The starting design is a 74-residue helical minibinder that lays its third helix across strands and neighbouring loops of its target, the metazoan CXXC motif containing zinc binding protein. All structures and effects on binding here are computed, not measured.

Target sequence: MSNSQKIALQIKANLENVTELTPDGEDFRWYLKFRCTNCGEESDKWIYLSQDITVPMKGSRGQANLVTKCKMCSRDSSLVLFSDILPDTISKYTIEDSNKFKSIVTFDCRGISIIDFSPRNGFKCCGIETNTKFEDVNLEEKEWVDYDERQNQPVGIYDVQYQFVTVK

Starting binder sequence: NMSDAESDALAERLIVESREALERGDLADRMEALRKADEFLAAVPGNKGVNQAAVKELGELASKLRNRVNKALQ

In silico complex, binder last:
């Protein structure tokens, strides 16, 4: 039986005048790279998954957001996004979190581990005191800037970093 | 006292200076560009009398300048 491992993705960023940075919706795309836990083969391409796309797991009655087979050793592997199952999974990154790592999503990985993450478009956030909405925020360049017209001030997200931690 | 036309011209000049400071400036250049941008933005309220697209662009450049300056001073 393959070992299951819960891996939290943590983000750290410097927030200027915004809060509640969040992956927006069930169709948000998580771009990841993986390593096979059986043979160590690493994916060389970005593979994405989203909460709203599920497939049956082979050899199980459960569902997964990604099912794959290692091209080297042929081991079947799956990944399940646990944001709905783990209530302590933090999905919002707030101004109080600025410049600290905070978990935003947790994955249940079977047969693979996660080795890289690429933030892309599809985040949202809002102005700290105005609730001005900023949608389709793109963090691919690890930086984003806009302007809050209600407060007549700029808003920004800078120095985006990420890491993975094992959750028990 | 500056007219709306004079304020728009100043905003355009500060936008050019801020871009140049971001792209090719040293810390002193960036600090000076940031000081000027912040002073302009503080003195010109967000109203219809000033080109709001220019205010937005200068504001975004000021945010980038502030981020670079703060990192350099850490």
């Amino acid at each position: 039986m393959s070992n299951s491992q819960k891996i939290a993705l943590q983000i750290k960023a410097n927030l200027e005048n915004v809060t509640e940075l969040t992956p927006d919706g069930e169709d948000f795309r998580w771009y990841l790279k993986f390593r096979c836990t059986n043979c160590g083969e690493e994916s060389d391409k970005w593979i994405y998954l989203s909460q709203d796309i599920t497939v049956p797991m082979k050899g199980s009655r459960g569902q997964a957001n990604l099912v794959t087979k290692c091209k080297m050793c042929s081991r079947d592997s799956s990944l399940v996004l646990f944001s709905d199952i783990l209530p302590d999974t933090i999905s919002k990154y707030t101004i109080e979190d600025s410049n600290k790592f905070k978990s935003i999503v947790t994955f249940d990985c079977r047969g693979i581990s996660i080795i890289d993450f690429s933030p892309r478009n599809g985040f949202k956030c809002c102005g700290i005191e105005t609730n001005t909405k900023f949608e389709d925020v793109n963090l691919e360049e690890k930086e984003w800037v806009d302007y809050d017209e209600r407060q007549n001030q700029p808003v920004g997200i800078y120095d985006v970093q990420y890491q993975f931690v094992t959750v028990k | 006292n500056m007219s709306d036309a004079e304020s728009d011209a100043l905003a355009e000049r500060l936008i050019v200076e801020s871009r140049e400071a971001l792209e090719r400036g040293d810390l002193a250049d960036r600090m000076e560009a940031l000081r000027k941008a912040d002073e302009f933005l503080a003195a010109v309220p967000g109203n219809k009398g000033v080109n709001q697209a220019a205010v937005k662009e200068l504001g975004e450049l000021a945010s980038k300048l502030r981020n670079r300056v703060n990192k350099a001073l850490q």

At one end of the interface, binder Val55, Lys56 and Glu60 meet the target strand running from Val145 to Tyr147. In the middle, binder Ser63, Lys64 and Asn67 gather around target Tyr158. Binder Arg66, Arg68 and Lys71 form salt bridges with target Glu16, Glu143 and Asp159, respectively. Each step modifies the template, meaning the best design so far.

Step 1 is Lys56→Arg + Asn67→Tyr. Lys56 pairs with target Asp146 and leans on Tyr147, while Asn67 rests against target Tyr158. The combination is predicted to be advantageous and becomes the template. Arg56 stays on Tyr147 but moves its salt bridge to target Glu149, and Tyr67 touches target Asn14 as well as Tyr158. Binder Val55 loses contact with Tyr147. The larger ring at 67 may cover more target surface, though this step cannot divide the credit between the substitutions.

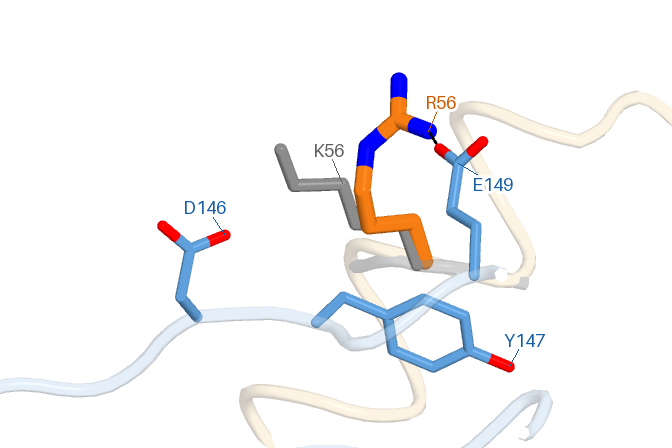
Lys56→Arg beside target Asp146, Tyr147 and Glu149, with the old side chain in gray, the new one in orange and target residues in blue. Here and below, any dashes link polar atoms that lie close in one sampled model; the text follows the consensus of the predictions, so the two can differ.

Step 2, Lys64→Ile, replaces a residue that lies against target Val145 and shares a backbone hydrogen bond with target Tyr158. The predicted effect is strongly negative. The variant cannot be placed reliably on the target, so its contacts are unknown. A branched, uncharged side chain may be a poor replacement for a flexible, positive one near target Glu143.

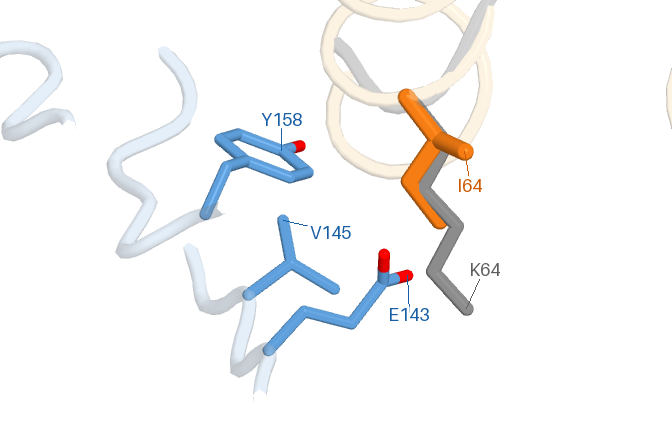
Lys64→Ile, with the variant laid onto the template's pose, near target Glu143, Val145 and Tyr158.

Step 3 is Glu60→Met. The glutamate touches target Val145 and Asp146, bringing its negative charge close to that of the aspartate. The substitution is predicted to be beneficial and is carried forward. Met60 keeps those neighbours and also reaches target Tyr147. It probably relieves charge repulsion while laying a flexible, nonpolar side chain along the strand.

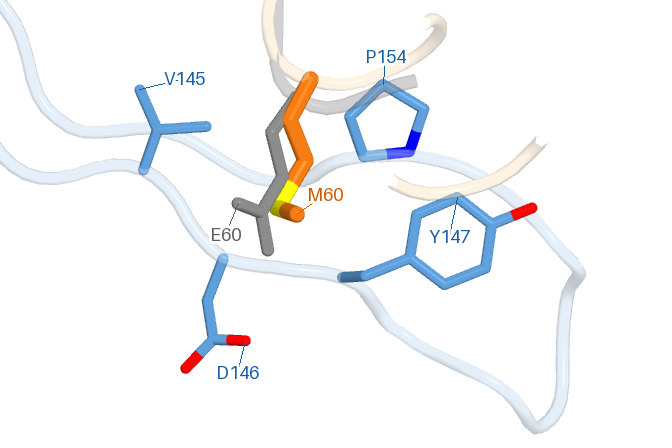
Glu60→Met with target Val145, Asp146, Tyr147 and Pro154.

Step 4 makes Arg56→Lys, where the arginine lies along target Tyr147 and Glu149 and forms a salt bridge with the latter. The change is predicted to be neutral, and the template keeps Arg56. Lysine reproduces these contacts, so either long, positive side chain seems to serve. This also suggests that Tyr67 supplies most of the gain in step 1.

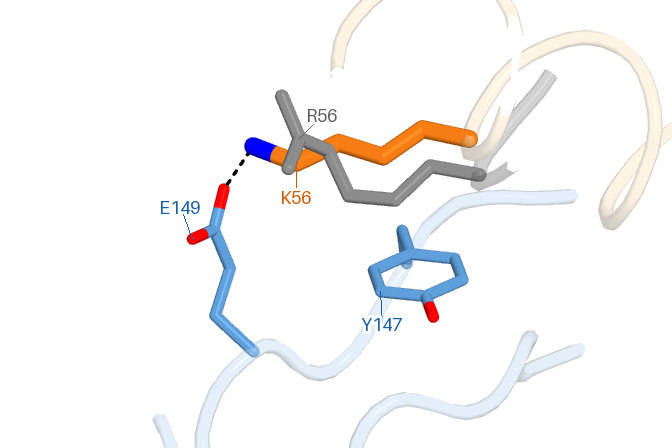
Arg56→Lys next to target Tyr147 and Glu149.

Step 5 is Lys64→Ser. In the current template, the lysine's steady contact is with target Val145. The substitution is predicted to be severely damaging. Ser64 only grazes target Glu143, Val145 and Tyr158. Serine is probably too short to replace the packing of lysine's hydrocarbon stem, and it also gives up the positive charge.

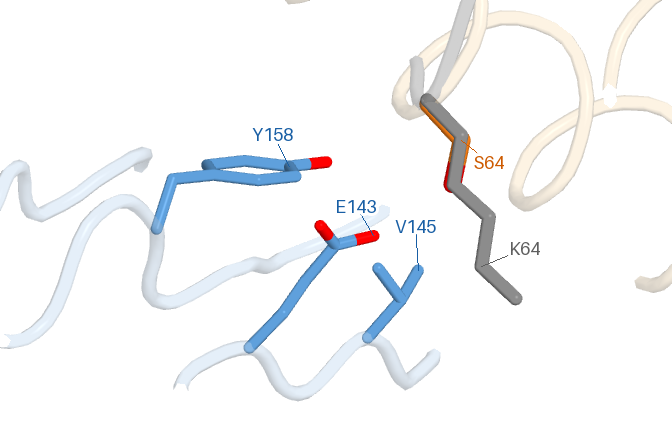
Lys64→Ser with target Glu143, Val145 and Tyr158.

Step 6 combines Arg68→His + Lys71→His, at residues that form salt bridges with target Glu143 and Asp159, respectively. The predicted effect is negative, and the template stands. His68 makes a hydrogen bond to Glu143, while His71 merely brushes target Asn14. Binder Arg56 also loses its packing against Glu149, and binder Ser63 its backbone hydrogen bond with Tyr158. Histidine, shorter and mostly uncharged, likely suits these acidic partners less well, although the cost cannot be assigned to either position.

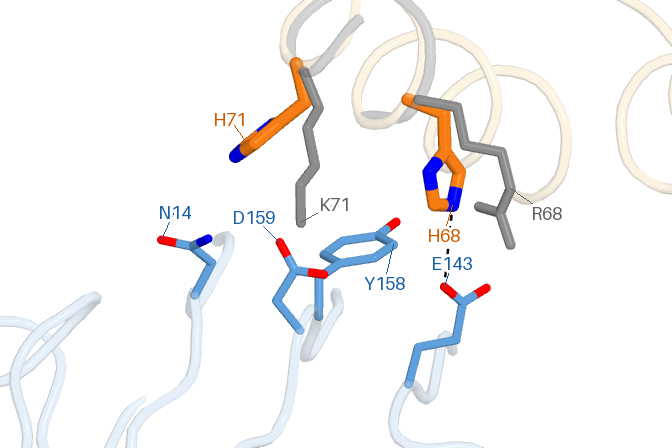
Arg68→His + Lys71→His among target Asn14, Glu143, Tyr158 and Asp159.

Step 7, Arg68→Pro, changes only the binder's partner for target Glu143. It is predicted to be highly deleterious. No dependable bound arrangement emerges. Besides removing the charge, proline lacks the backbone amide hydrogen that a helix uses, so it may distort the helix that carries the interface.

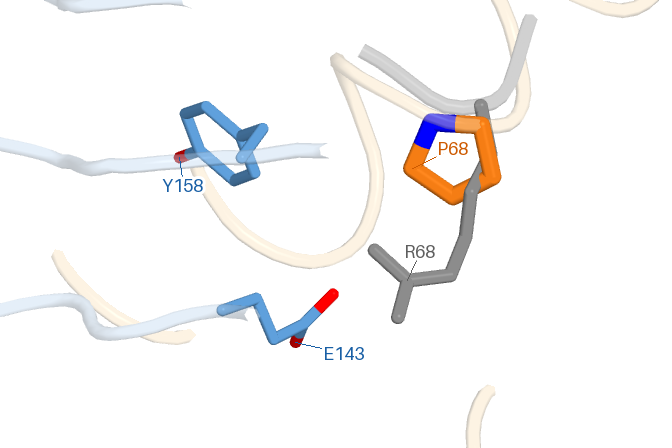
Arg68→Pro near target Glu143 and Tyr158.

Step 8 is Glu20→Asp in the binder's first helix, where the glutamate has no lasting contact with the target. The predicted effect is negligible, and Glu20 stays. Asp20 does not engage the target either, which likely explains why shortening this acid matters so little.

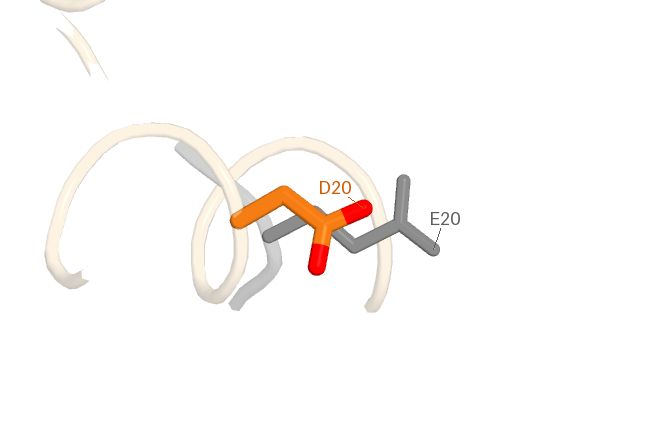
Glu20→Asp, with no target residue close enough to draw.

Step 9 pairs Arg56→Asp + Lys71→Arg. Arg56 sits against target Tyr147 and pairs with Glu149, while Lys71 pairs with target Asp159. Together the substitutions are predicted to be very damaging, and neither is kept. The variant's position on the target is too uncertain for contacts to be read. A short acid near Glu149 is the more plausible cause, since arginine at 71 preserves the charge, but the effects are not separated.

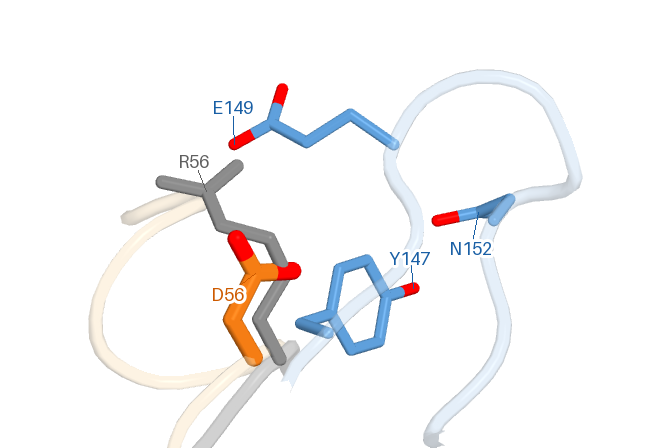
Arg56→Asp with target Tyr147, Glu149 and Asn152.

Step 10 makes Ser7→Asp, at a serine in the first helix that has no regular partner on the target. It is predicted to be tolerated without gain, so the template keeps Ser7. Asp7 likewise finds no partner, and its added charge is presumably too far from the interface to matter.

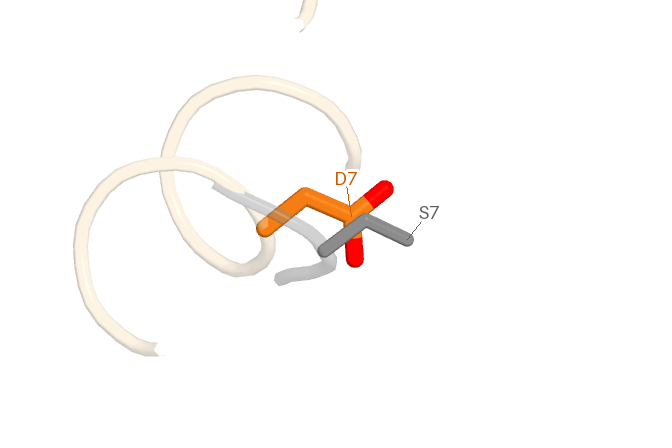
Ser7→Asp, with no target residue within drawing distance.

Step 11 is Arg56→Lys + Tyr67→Arg. Arg56 contacts target Tyr147 and Glu149, and Tyr67 lies against target Asn14 and Tyr158. The predicted effect is negative and large. No trustworthy complex is obtained. Because Lys56 alone is neutral in this template, the loss probably comes from position 67, where a flexible, charged side chain may fail to replace the ring's packing.

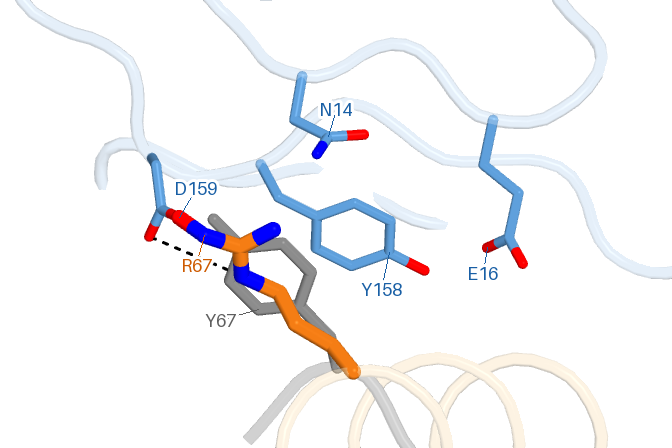
Tyr67→Arg beside target Asn14, Glu16, Tyr158 and Asp159.

Step 12, Arg68→Asn, returns to the salt bridge with target Glu143. The substitution is predicted to be deleterious and is set aside. Asn68 holds no steady contact with the target. Elsewhere, target Glu16 gains a hydrogen bond from binder Ser63 and a salt bridge from binder Arg66, while binder Arg56 loses its packing against Glu149. The gains apparently do not make up for the losses, which points to a need for length and positive charge at 68.

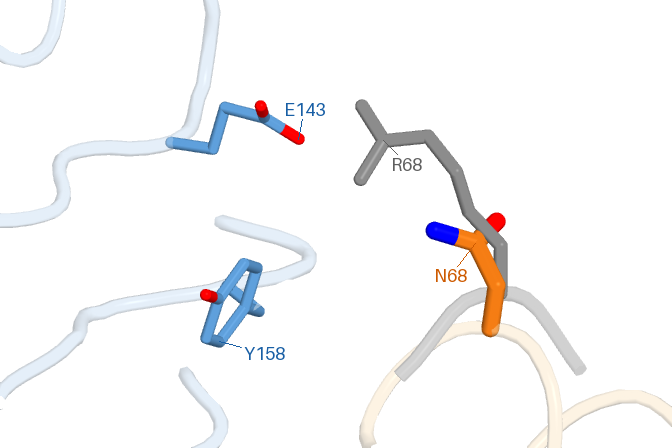
Arg68→Asn with target Glu143 and Tyr158.

Step 13 is Ser63→Tyr. The serine sits against target Pro154 and is hydrogen bonded to target Tyr158, partly through the backbone. The change is predicted to be strongly damaging. Tyr63 hydrogen bonds to target Glu16 and spreads over Glu16, Val145, Pro154, Val155 and Tyr158, but the hydrogen bonding to Tyr158 disappears. Binder Tyr67 leaves Asn14 and gains a hydrogen bond to Asp159, and binder Arg56 no longer packs against Glu149. Although the bulky ring touches more of the target, it seems to disturb a close fit that serine allows.

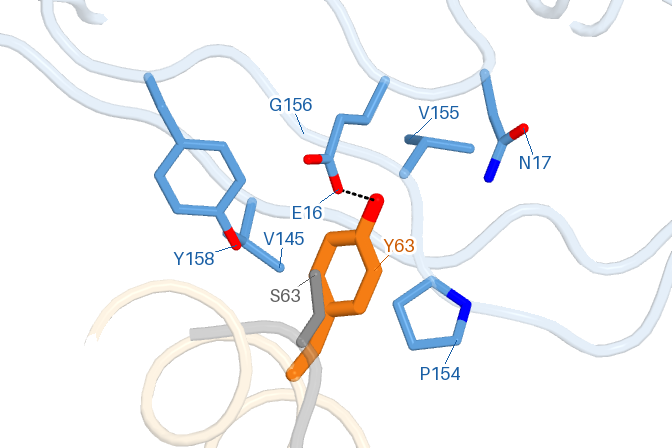
Ser63→Tyr among target Glu16, Asn17, Val145, Pro154, Val155, Gly156 and Tyr158.

Step 14 applies Lys64→Glu to the residue resting on target Val145. The predicted effect is sharply negative, and Lys64 remains. The variant has no reliable placement, but an acid here could be repelled by target Glu143. Isoleucine, serine and glutamate all lack lysine's reach and positive charge, so either property, or both, may be needed.

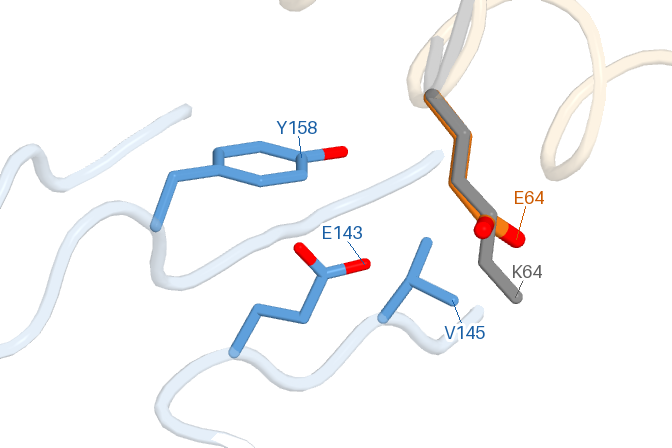
Lys64→Glu near target Glu143, Val145 and Tyr158.

Step 15 is Gly59→Ala, at a glycine that only skims target Pro154. The substitution is predicted to be advantageous and joins the template. The new methyl group settles against target Tyr147. It probably fills a small gap, and alanine's greater preference for helices may also steady this part of the binder.

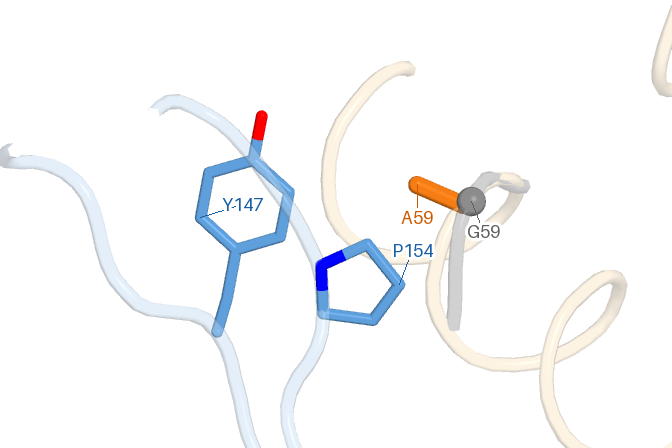
Gly59→Ala with target Tyr147 and Pro154.

Step 16 tries Arg56→Lys on the new template, in which the arginine still touches target Tyr147 and pairs with Glu149. It is predicted to be neutral, so Arg56 is retained. Lys56 makes the same contacts, and binder Ala59 now also rests on target Pro154, with no evident benefit. Lysine and arginine again appear interchangeable here.

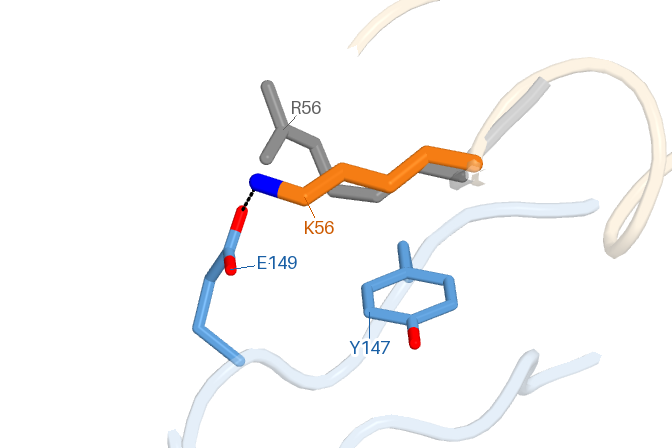
Arg56→Lys alongside target Tyr147 and Glu149.

Step 17 combines Arg56→Lys + Tyr67→His. The arginine engages target Tyr147 and Glu149, and the tyrosine covers target Asn14 and Tyr158. The pair is predicted to be deleterious and is not adopted. Lys56 preserves the arginine's contacts. His67 stays on Tyr158 and adds a hydrogen bond to target Asp159, but loses Asn14. Since Lys56 alone is neutral, the smaller ring is the likely cause, with its hydrogen bond apparently worth less than tyrosine's broader packing.

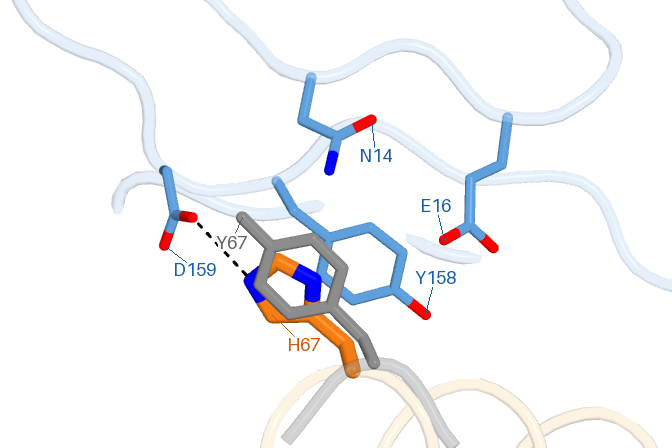
Tyr67→His with target Asn14, Glu16, Tyr158 and Asp159.

The best design overall is the template from step 15, carrying Lys56→Arg + Gly59→Ala + Glu60→Met + Asn67→Tyr. Its interface is modelled with confidence, and its predicted binding is far better than that of the starting design.

Final binder sequence: NMSDAESDALAERLIVESREALERGDLADRMEALRKADEFLAAVPGNKGVNQAAVRELAMLASKLRYRVNKALQ

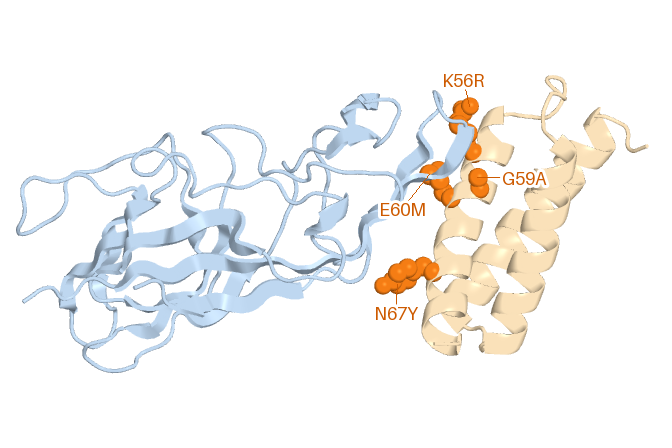
The whole final complex, with the target in pale blue, the binder in pale orange and the side chains that differ from the start as orange spheres.

Against this target, the predictions favor an unbroken helix that packs closely against target Val145, Tyr147 and Tyr158 and offers positive charges to the acidic loop residues around them. In the packed region, they prefer alanine over glycine at binder position 59, nonpolar methionine over glutamate at 60, a small hydrogen-bonding serine at 63, and a broad tyrosine ring at 67 that spans target Asn14 and Tyr158. They favor long, positive side chains at 56 (arginine or lysine, toward target Glu149), at 64 (lysine, over target Val145) and at 68 (arginine, toward target Glu143). Binder Lys71 pairs with target Asp159, though its contribution is never tested alone.

The predictions disfavor bulk at 63, shorter side chains without positive charge at 64 or 68, proline at 68 above all the other replacements there, and probably arginine or histidine at 67. Acidic residues facing the target's own acids look unfavorable at 60 and 64, and likely at 56. The substitutions tried in the first helix, away from the interface, make no appreciable difference to predicted binding.